# Reshaping a minibinder's interface with a ribosomal subunit interface protein

The starting design is a 70-residue minibinder that lays two helices across the β-strands of its target, a ribosomal subunit interface protein. All structures here are predicted, and every verdict on binding is computed from them rather than measured.

Target sequence: MINGTITVGSAHLELGASFRDQAQRRIQDAANKYLGNLVTASVHVAREGGDFRCSVNMQMSGQGMMSAEALGESVPRAFRAALNKVEKQLRRTKRLQREDRAHQPDRIITA

Starting design: SDDDLREARRRELKAHLRQIRQLLRKFRAAIEAIADSADADDRQNARIYKRSVADFEITYRREQAELAAL

Here is the predicted structure of the unmutated complex.
């Protein structure tokens, strides 16, 4: 199942269909978990020294781009570490959205 | 048939290239939106955005070449 809003790429590295499917599923799950409409996301993996560097970017509707990168000994580990960092931002953003609703009680819009 | 498979791949590559172009526009807009910010988180995000632009430009060129070879 391919979601056209999630872009997966690499530099001089074949990722394989299994990883691409995993990345798309985990990103969509993260978006769903935090009750957002995913506008776009990207995953990029490159070798860095003896490790892999993965960057993850996610933009939910009405929000700015959230980004993180991480190193890992394998492609899946680097991805999970980077995604965990983005999920932390998603959790904080969801909390701020709840606080904004509390600070903006139904404003005087009736006139 | 081989013609049907080739056309399906051509369509997929065209769609993916369009998707990458849209993604690059979003990265460039995000970079500009925080260009003057002194915030440490914004500075780190800008570095990641710029790296992502460079990385996906490479992917774009490779997929463009693949499409031309079909």
């Amino acid at each position: 199942m391919i979601n056209g809003t999630i872009t997966v790429g690499s530099a001089h590295l074949e990722l394989g269909a299994s990883f691409r499917d995993q990345a798309q599923r985990r990103i969509q799950d993260a978006a769903n978990k935090y009750l957002g409409n995913l506008v776009t996301a990207s995953v990029h993996v490159a070798r860095e020294g003896g490790d892999f560097r993965c960057s993850v970017n996610m933009q939910m509707s009405g929000q700015g781009m959230m980004s993180a990168e991480a190193l890992g000994e394998s492609v899946p580990r680097a991805f999970r570490a980077a995604l965990n960092k983005v999920e932390k931002q998603l959790r904080r953003t969801k909390r701020l959205q709840r606080e904004d609703r509390a600070h903006q009680p139904d404003r005087i819009i009736t006139a | 048939s081989d013609d049907d498979l080739r056309e399906a791949r051509r369509r997929e590559l065209k769609a993916h290239l369009r998707q990458i172009r849209q993604l690059l526009r979003k990265f460039r807009a995000a970079i500009e939106a925080i260009a003057d910010s002194a915030d440490a988180d914004d500075r780190q995000n800008a570095r990641i955005y710029k790296r992502s632009v460079a990385d996906f430009e490479i992917t774009y060129r490779r997929e463009q070449a693949e499409l031309a070879a079909l």

On the binder's first helix, Gln19 hydrogen-bonds to the target's backbone, while Leu23, Lys26 and Phe27 lie against target Thr7, Thr40, Ser42, Asn57 and Met65. On the second helix, Ile48 touches target Ser67, Tyr49 and Ser52 hydrogen-bond to target Met65 and Asn57, and Arg51 and Asp55 form salt bridges with target Glu69 and Arg53. Binder Phe56 covers target Thr7, Gly9, Ser42 and His44.

Every substitution is in the binder, and each variant is compared with the working design, the best sequence up to that point.

## 1. Gln19Glu

Gln19, in the first helix, hydrogen-bonds to the backbone of target Gly4 and Ile6. With glutamate here the design ranks about the same, so glutamine stays.

Glu19 rests against target Thr5 without either bond, and binder Ser52 loses its bond to target Asn57. These bonds appear to contribute little in this setting.

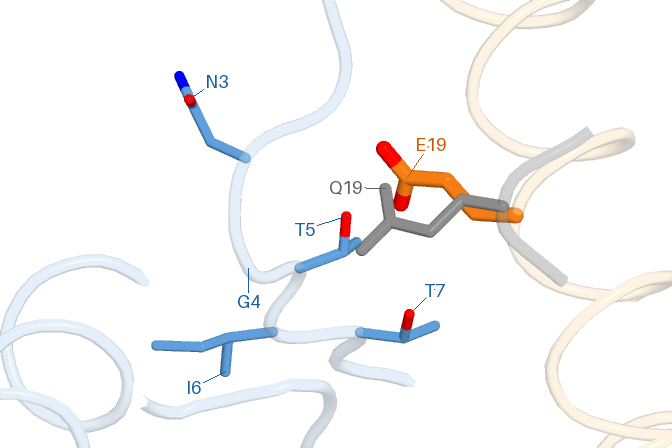
Gln19Glu beside target Asn3 through Thr7, with the old side chain in gray, the new one in orange and target residues in blue. Throughout, dashed lines are the polar contacts of just the one model drawn; the text counts only contacts that most of the models share.

## 2. Lys26Phe + Ala30Ser

Further along the first helix, Lys26 touches target Thr40, and Ala30 has no consistent partner. The variant scores far above the starting design and becomes the working design.

Phe26 covers target Val39 and Thr40, Ser30 grazes target Met65, and binder Arg62 gains a hydrogen bond to the backbone of target Ser10. A ring plausibly suits this partly nonpolar patch better than a flexible, charged chain, though the gain cannot be assigned to either substitution alone.

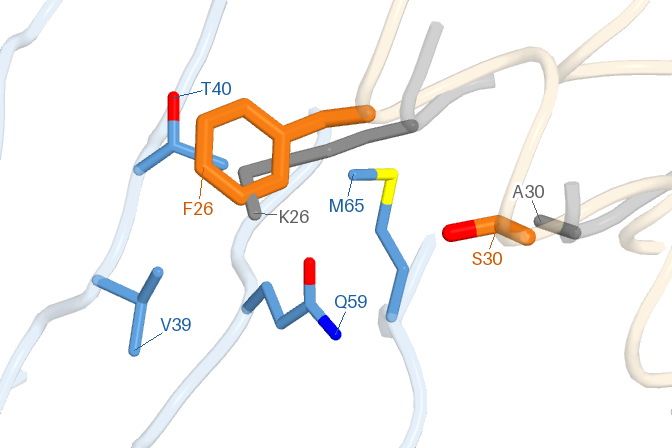
Lys26Phe + Ala30Ser with target Val39, Thr40, Gln59 and Met65.

## 3. Ser30Leu

Ser30 makes only glancing contact with target Met65. Leucine underperforms it in silico, and serine is kept.

Leu30 and binder Phe26 both settle against target Met65, but Phe26 leaves target Val39, and binder Tyr49 and Arg62 lose their bonds to the target's backbone. The added bulk may disturb neighboring contacts more than its own packing repays.

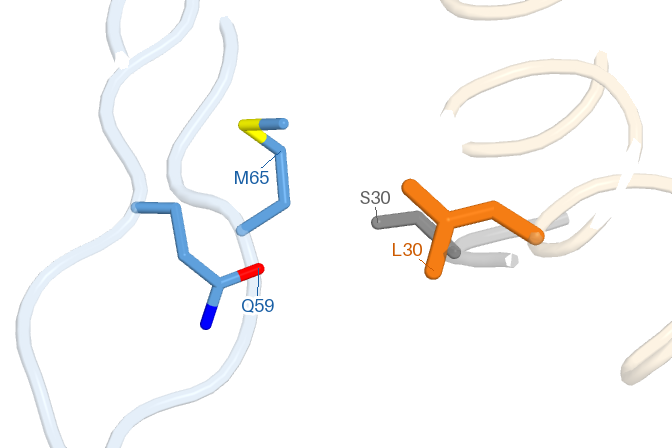
Ser30Leu next to target Gln59 and Met65.

## 4. Arg62Glu

Arg62, late in the second helix, hydrogen-bonds to the backbone of target Ser10. With the charge reversed, the design is predicted to bind more tightly, and Glu62 is carried forward.

Glu62 bonds to both the backbone and the side chain of target His12, in a loop. A carboxylate accepts hydrogen bonds where arginine donates them, which probably suits the NH groups this loop offers.

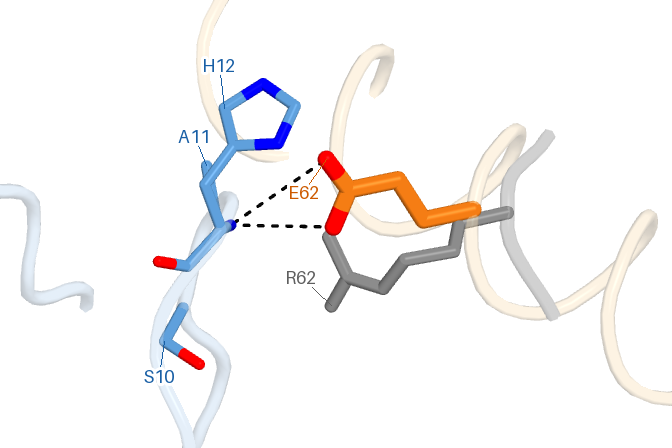
Arg62Glu alongside target Ser10, Ala11 and His12.

## 5. Arg51Tyr + Glu62Asp

In the second helix, Arg51 forms a salt bridge with target Glu69 while lying near the like-charged target Arg53. Glu62 bonds to target His12. The modelled interaction gets weaker, and neither substitution is kept.

Tyr51 finds no lasting contact, Asp62 hardly reaches target His12, and binder Ile48 slips off target Glu69. The missing salt bridge, the shorter acidic side chain or both could be responsible.

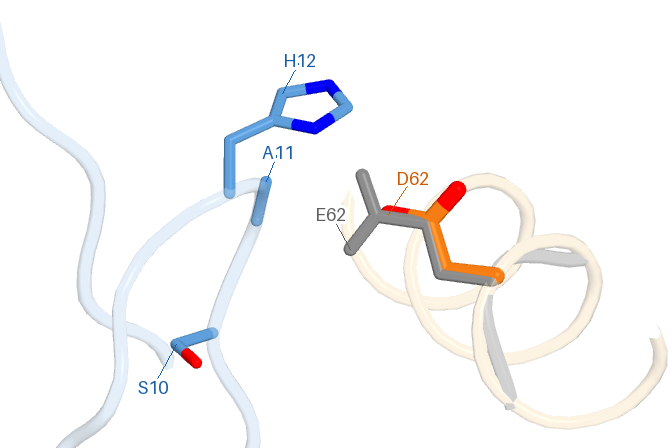
Glu62Asp with target Ser10, Ala11 and His12.

## 6. Tyr49Gln

Tyr49, in the second helix, lies against target Met65 and Ser67 and bonds to the Met65 backbone. The glutamine variant ranks higher and becomes the working design.

Gln49 preserves the contacts with target Met65 and adds a hydrogen bond to target Ser67. Binder Asn45 now also bonds to that methionine's backbone, and binder Ser30 rests against the same residue. A slimmer side chain that both donates and accepts hydrogen bonds may let this region fit more closely.

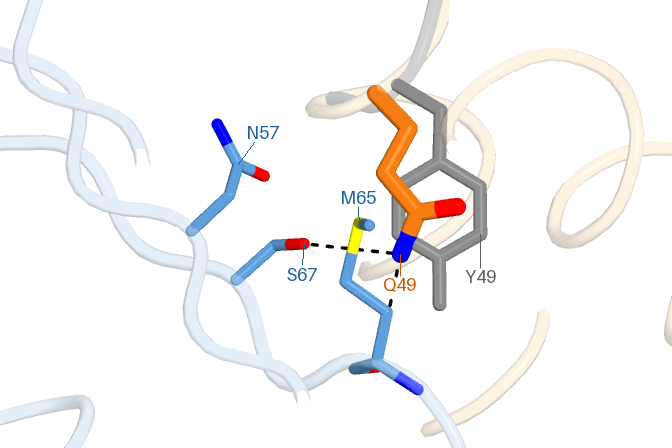
Tyr49Gln among target Asn57, Met65 and Ser67.

## 7. Phe27Asn

From the first helix, Phe27 spans target Asn57 and Met65. Asparagine scores below the working design, so the ring stays.

Asn27 reaches only target Met65, and the backbone of binder Asp55 loses a bond to target His44. Despite new packing by binder Gln19 and Phe56, the small polar residue probably leaves too much surface uncovered.

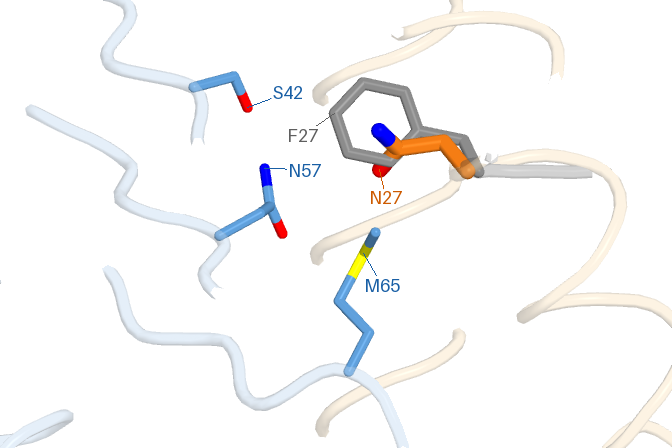
Phe27Asn facing target Ser42, Asn57 and Met65.

## 8. Phe26Met + Phe56Gln

Phe26 covers target Val39 and Thr40, while Phe56, on the second helix, sits over target Ser42 and His44. This variant is predicted to bind more weakly and is set aside.

Met26 keeps both partners and adds target Gln59, whereas Gln56 only brushes target His44. Binder His16 and Asn45 also lose bonds to the target's backbone. Lost packing at position 56 looks the likelier cause, although the paired change leaves that open.

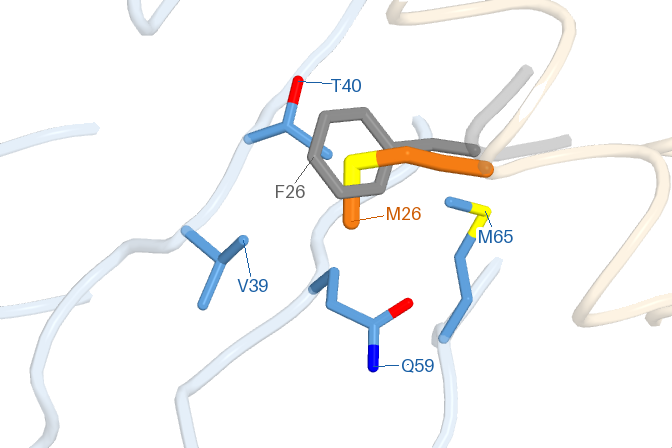
Phe26Met near target Val39, Thr40, Gln59 and Met65.

## 9. His16Phe

His16, in the first helix, hydrogen-bonds to the backbone of target Val8. Phenylalanine leaves the modelled interaction essentially unchanged, and histidine remains.

Phe16 skims target Thr7 and Val8, while binder Gln19 gains contact with target Gly4 and a bond to target Thr7. Either the histidine's bond matters little or these gains offset it.

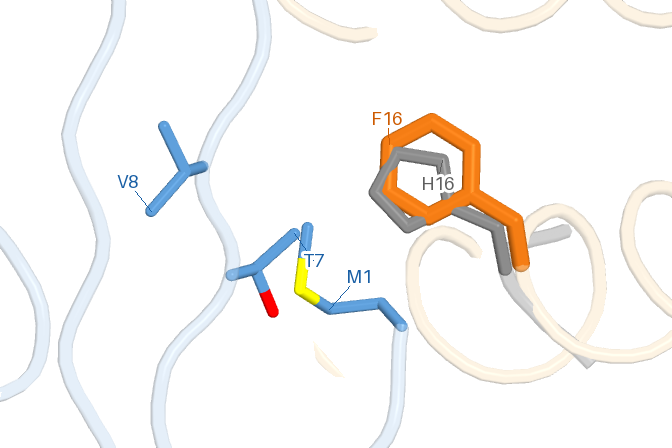
His16Phe with target Met1, Thr7 and Val8.

## 10. Leu23Tyr + Asn45Asp

Leu23, in the first helix, nestles against target Thr7 and Ser42. Asn45, in the second, touches target Ser67 and bonds to target Gln89 and the Met65 backbone. The pair ranks far lower and is dropped.

The prediction cannot place this binder reliably, so there are no new contacts to interpret. On chemical grounds, tyrosine may crowd the leucine's site, and aspartate lacks the amide group with which asparagine donates hydrogen bonds.

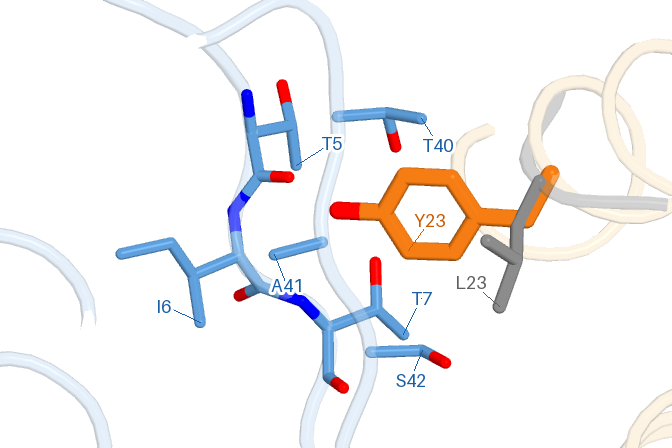
Leu23Tyr, with the variant laid onto the earlier design's pose, near target Thr5 through Thr7 and Thr40 through Ser42.

## 11. Phe26His + Phe56Trp

Phe26 contacts target Val39 and Thr40, and Phe56 contacts target Ser42 and His44. Exchanging both rings gives a variant that scores about level with the working design, which is retained.

His26 touches only target Thr40, while Trp56 keeps its predecessor's partners and extends over target Thr7, Val8 and Gly9. Both sites may accept other aromatic rings, or a loss at one may cancel a gain at the other.

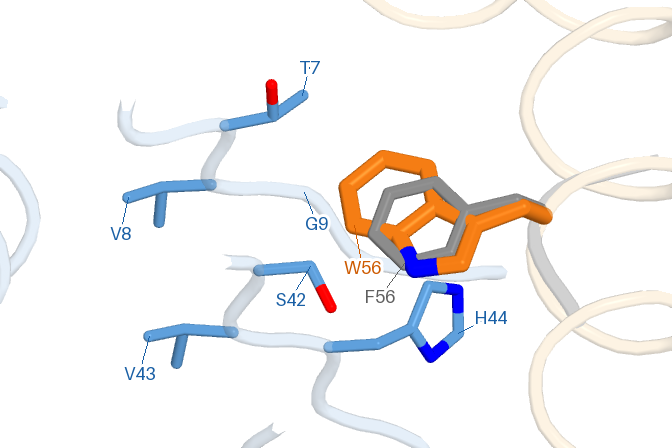
Phe56Trp with target Thr7 through Gly9 and Ser42 through His44.

## 12. Gln49Phe

Gln49 hydrogen-bonds to target Ser67 and to the backbone of target Met65. With phenylalanine the modelled interaction weakens, so glutamine stays.

Phe49 touches both residues, but its ring can form neither bond, and binder Ser30 loses its packing against target Met65. Together with the earlier comparison against tyrosine, this suggests that the site prefers an amide to a bulky ring.

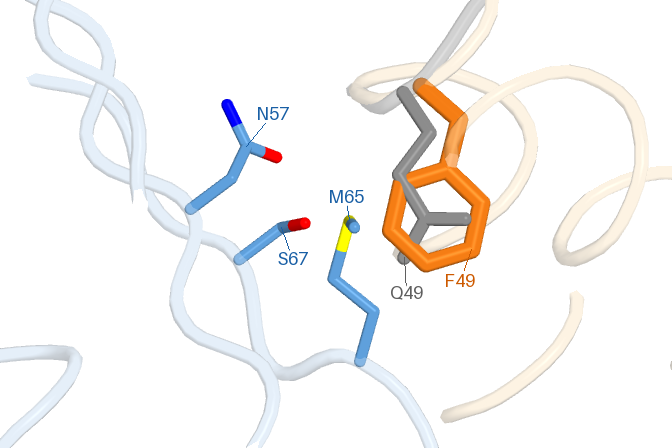
Gln49Phe beside target Asn57, Met65 and Ser67.

## 13. Phe26His + Ala46Tyr

Phe26 lies over target Val39 and Thr40, whereas Ala46, in the second helix, has no regular contact with the target. The ranking holds roughly steady, and the working design stands.

His26 again touches only target Thr40, and Tyr46 finds no stable partner. With no visible compensation from position 46, histidine seems an adequate replacement at 26, perhaps because it too offers a flat ring.

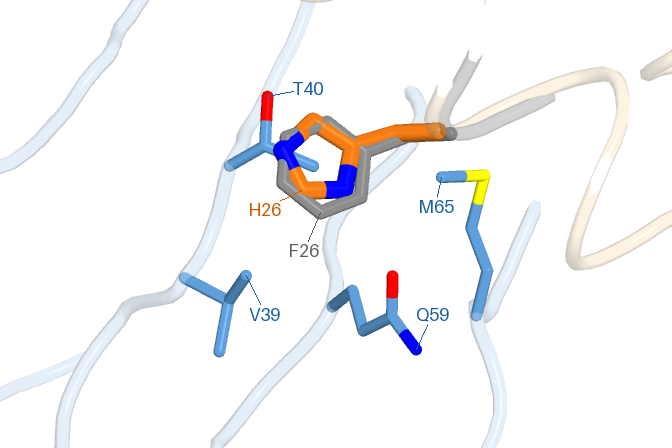
Phe26His against target Val39, Thr40, Gln59 and Met65.

## 14. Leu23Tyr + Asp55Ala

Leu23 meets target Thr7 and Ser42. Asp55, in the second helix, leans on target His44 and bonds to it through its own backbone. The variant underperforms by a wide margin in silico and is discarded.

Ala55 preserves both contacts, but Tyr23 leaves target Ser42 for Thr40 and Ala41 while still touching target Thr7. Both variants containing Tyr23 fare very poorly, which points to a size limit there, although neither tests it alone.

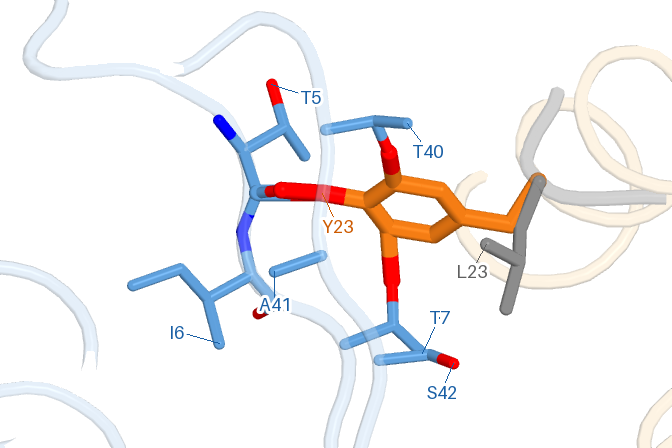
Leu23Tyr near target Thr5 through Thr7 and Thr40 through Ser42.

## 15. Phe26Leu + Phe56Ile

Aliphatic side chains replace Phe26, over target Val39 and Thr40, and Phe56, over target Ser42 and His44. The result is predicted to bind far more weakly, and both rings are kept.

Leu26 holds only target Thr40, and Ile56 scarcely reaches target Ser42. Binder His16, Ser30 and Asn45 lose contacts too. Hydrophobicity alone seems insufficient, and at least one of these sites probably needs a ring's breadth.

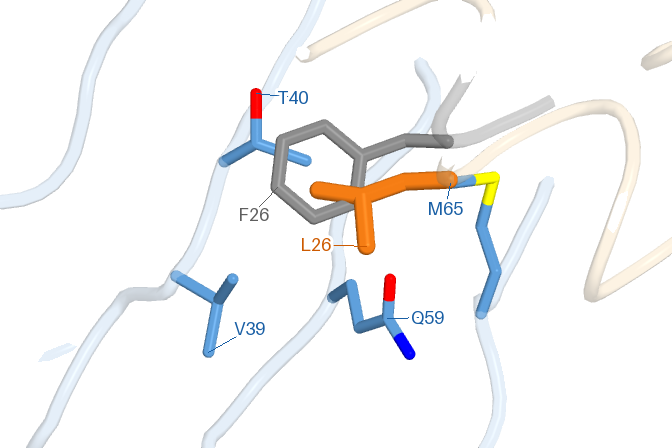
Phe26Leu with target Val39, Thr40, Gln59 and Met65.

## 16. His16Tyr

His16 bonds to the backbone of target Val8. Tyrosine scores on a par with it and is not adopted.

Tyr16 keeps that bond, and binder Gln19 adds contacts with target Gly4 and Thr7. The contacts do not explain why this brings no benefit, but the similar result with phenylalanine suggests a tolerant position.

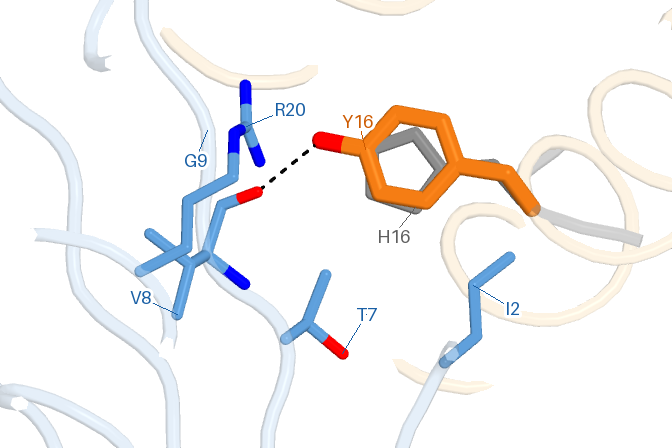
His16Tyr among target Ile2, Thr7, Val8, Gly9 and Arg20.

## 17. Phe27Asn + Thr59His

Phe27 covers target Asn57 and Met65, and Thr59, in the second helix, bonds to target His44 and the backbone of target Ser10. This combination ranks lower, leaving the working design unchanged.

Asn27 again loses target Asn57. His59 keeps the bond to target Ser10 and touches target Gly9 but gives up the bond to target His44. Binder His16, Gln49 and Asp55 each lose a hydrogen bond as well. Since Phe27Asn underperforms by itself, the effect of His59 remains uncertain.

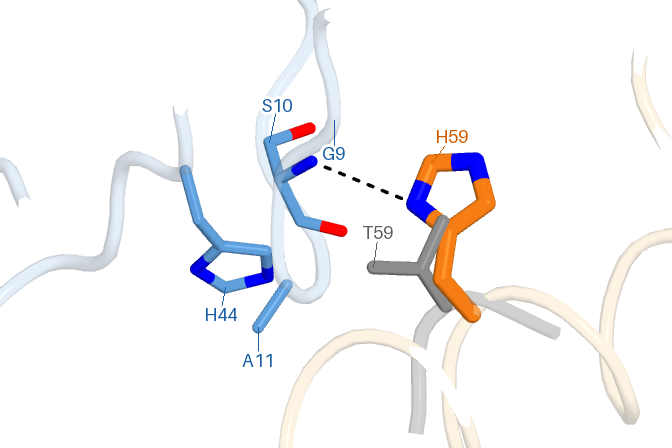
Thr59His beside target Gly9, Ser10, Ala11 and His44.

## The resulting design

The best of the series is variant 6, which carries Lys26Phe + Ala30Ser + Tyr49Gln + Arg62Glu. It ranks far above the starting design, and its interface is predicted with confidence.

Final design: SDDDLREARRRELKAHLRQIRQLLRFFRASIEAIADSADADDRQNARIQKRSVADFEITYREEQAELAAL

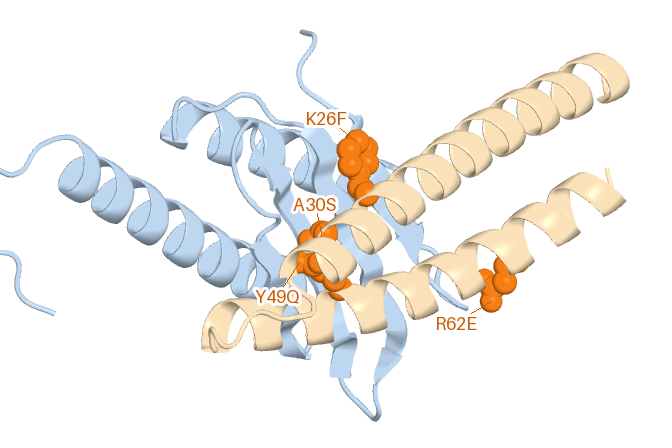
The whole final complex, with the target in pale blue, the binder in pale orange and the side chains that differ from the start as orange spheres.

## What this target wants from a binder

The predictions favor a nonpolar center lying across the target's strands. Binder Leu23 fits against target Thr7 and Ser42, with aromatic rings at binder position 26 over target Thr40, at 27 over target Asn57 and Met65, and at 56 over target Ser42 and His44. Phenylalanine serves at all three, while histidine at 26 and tryptophan at 56 appear tolerated in the pairs tried.

Around that center, the models favor polar side chains with suitable reach: glutamine at binder position 49 for target Met65 and Ser67, and glutamate at 62 for target His12. Binder Asn45, Arg51 and Thr59 add polar contacts, though none is tested alone. Serine does better than leucine at binder position 30, and the substitutions tried at 16 and 19 make little difference.

The predictions argue against leucine at binder position 30, asparagine at 27 and aromatic rings at 49. Paired substitutions also caution against tyrosine at 23, removing the rings at both 26 and 56, and giving up the Arg51 salt bridge while shortening Glu62.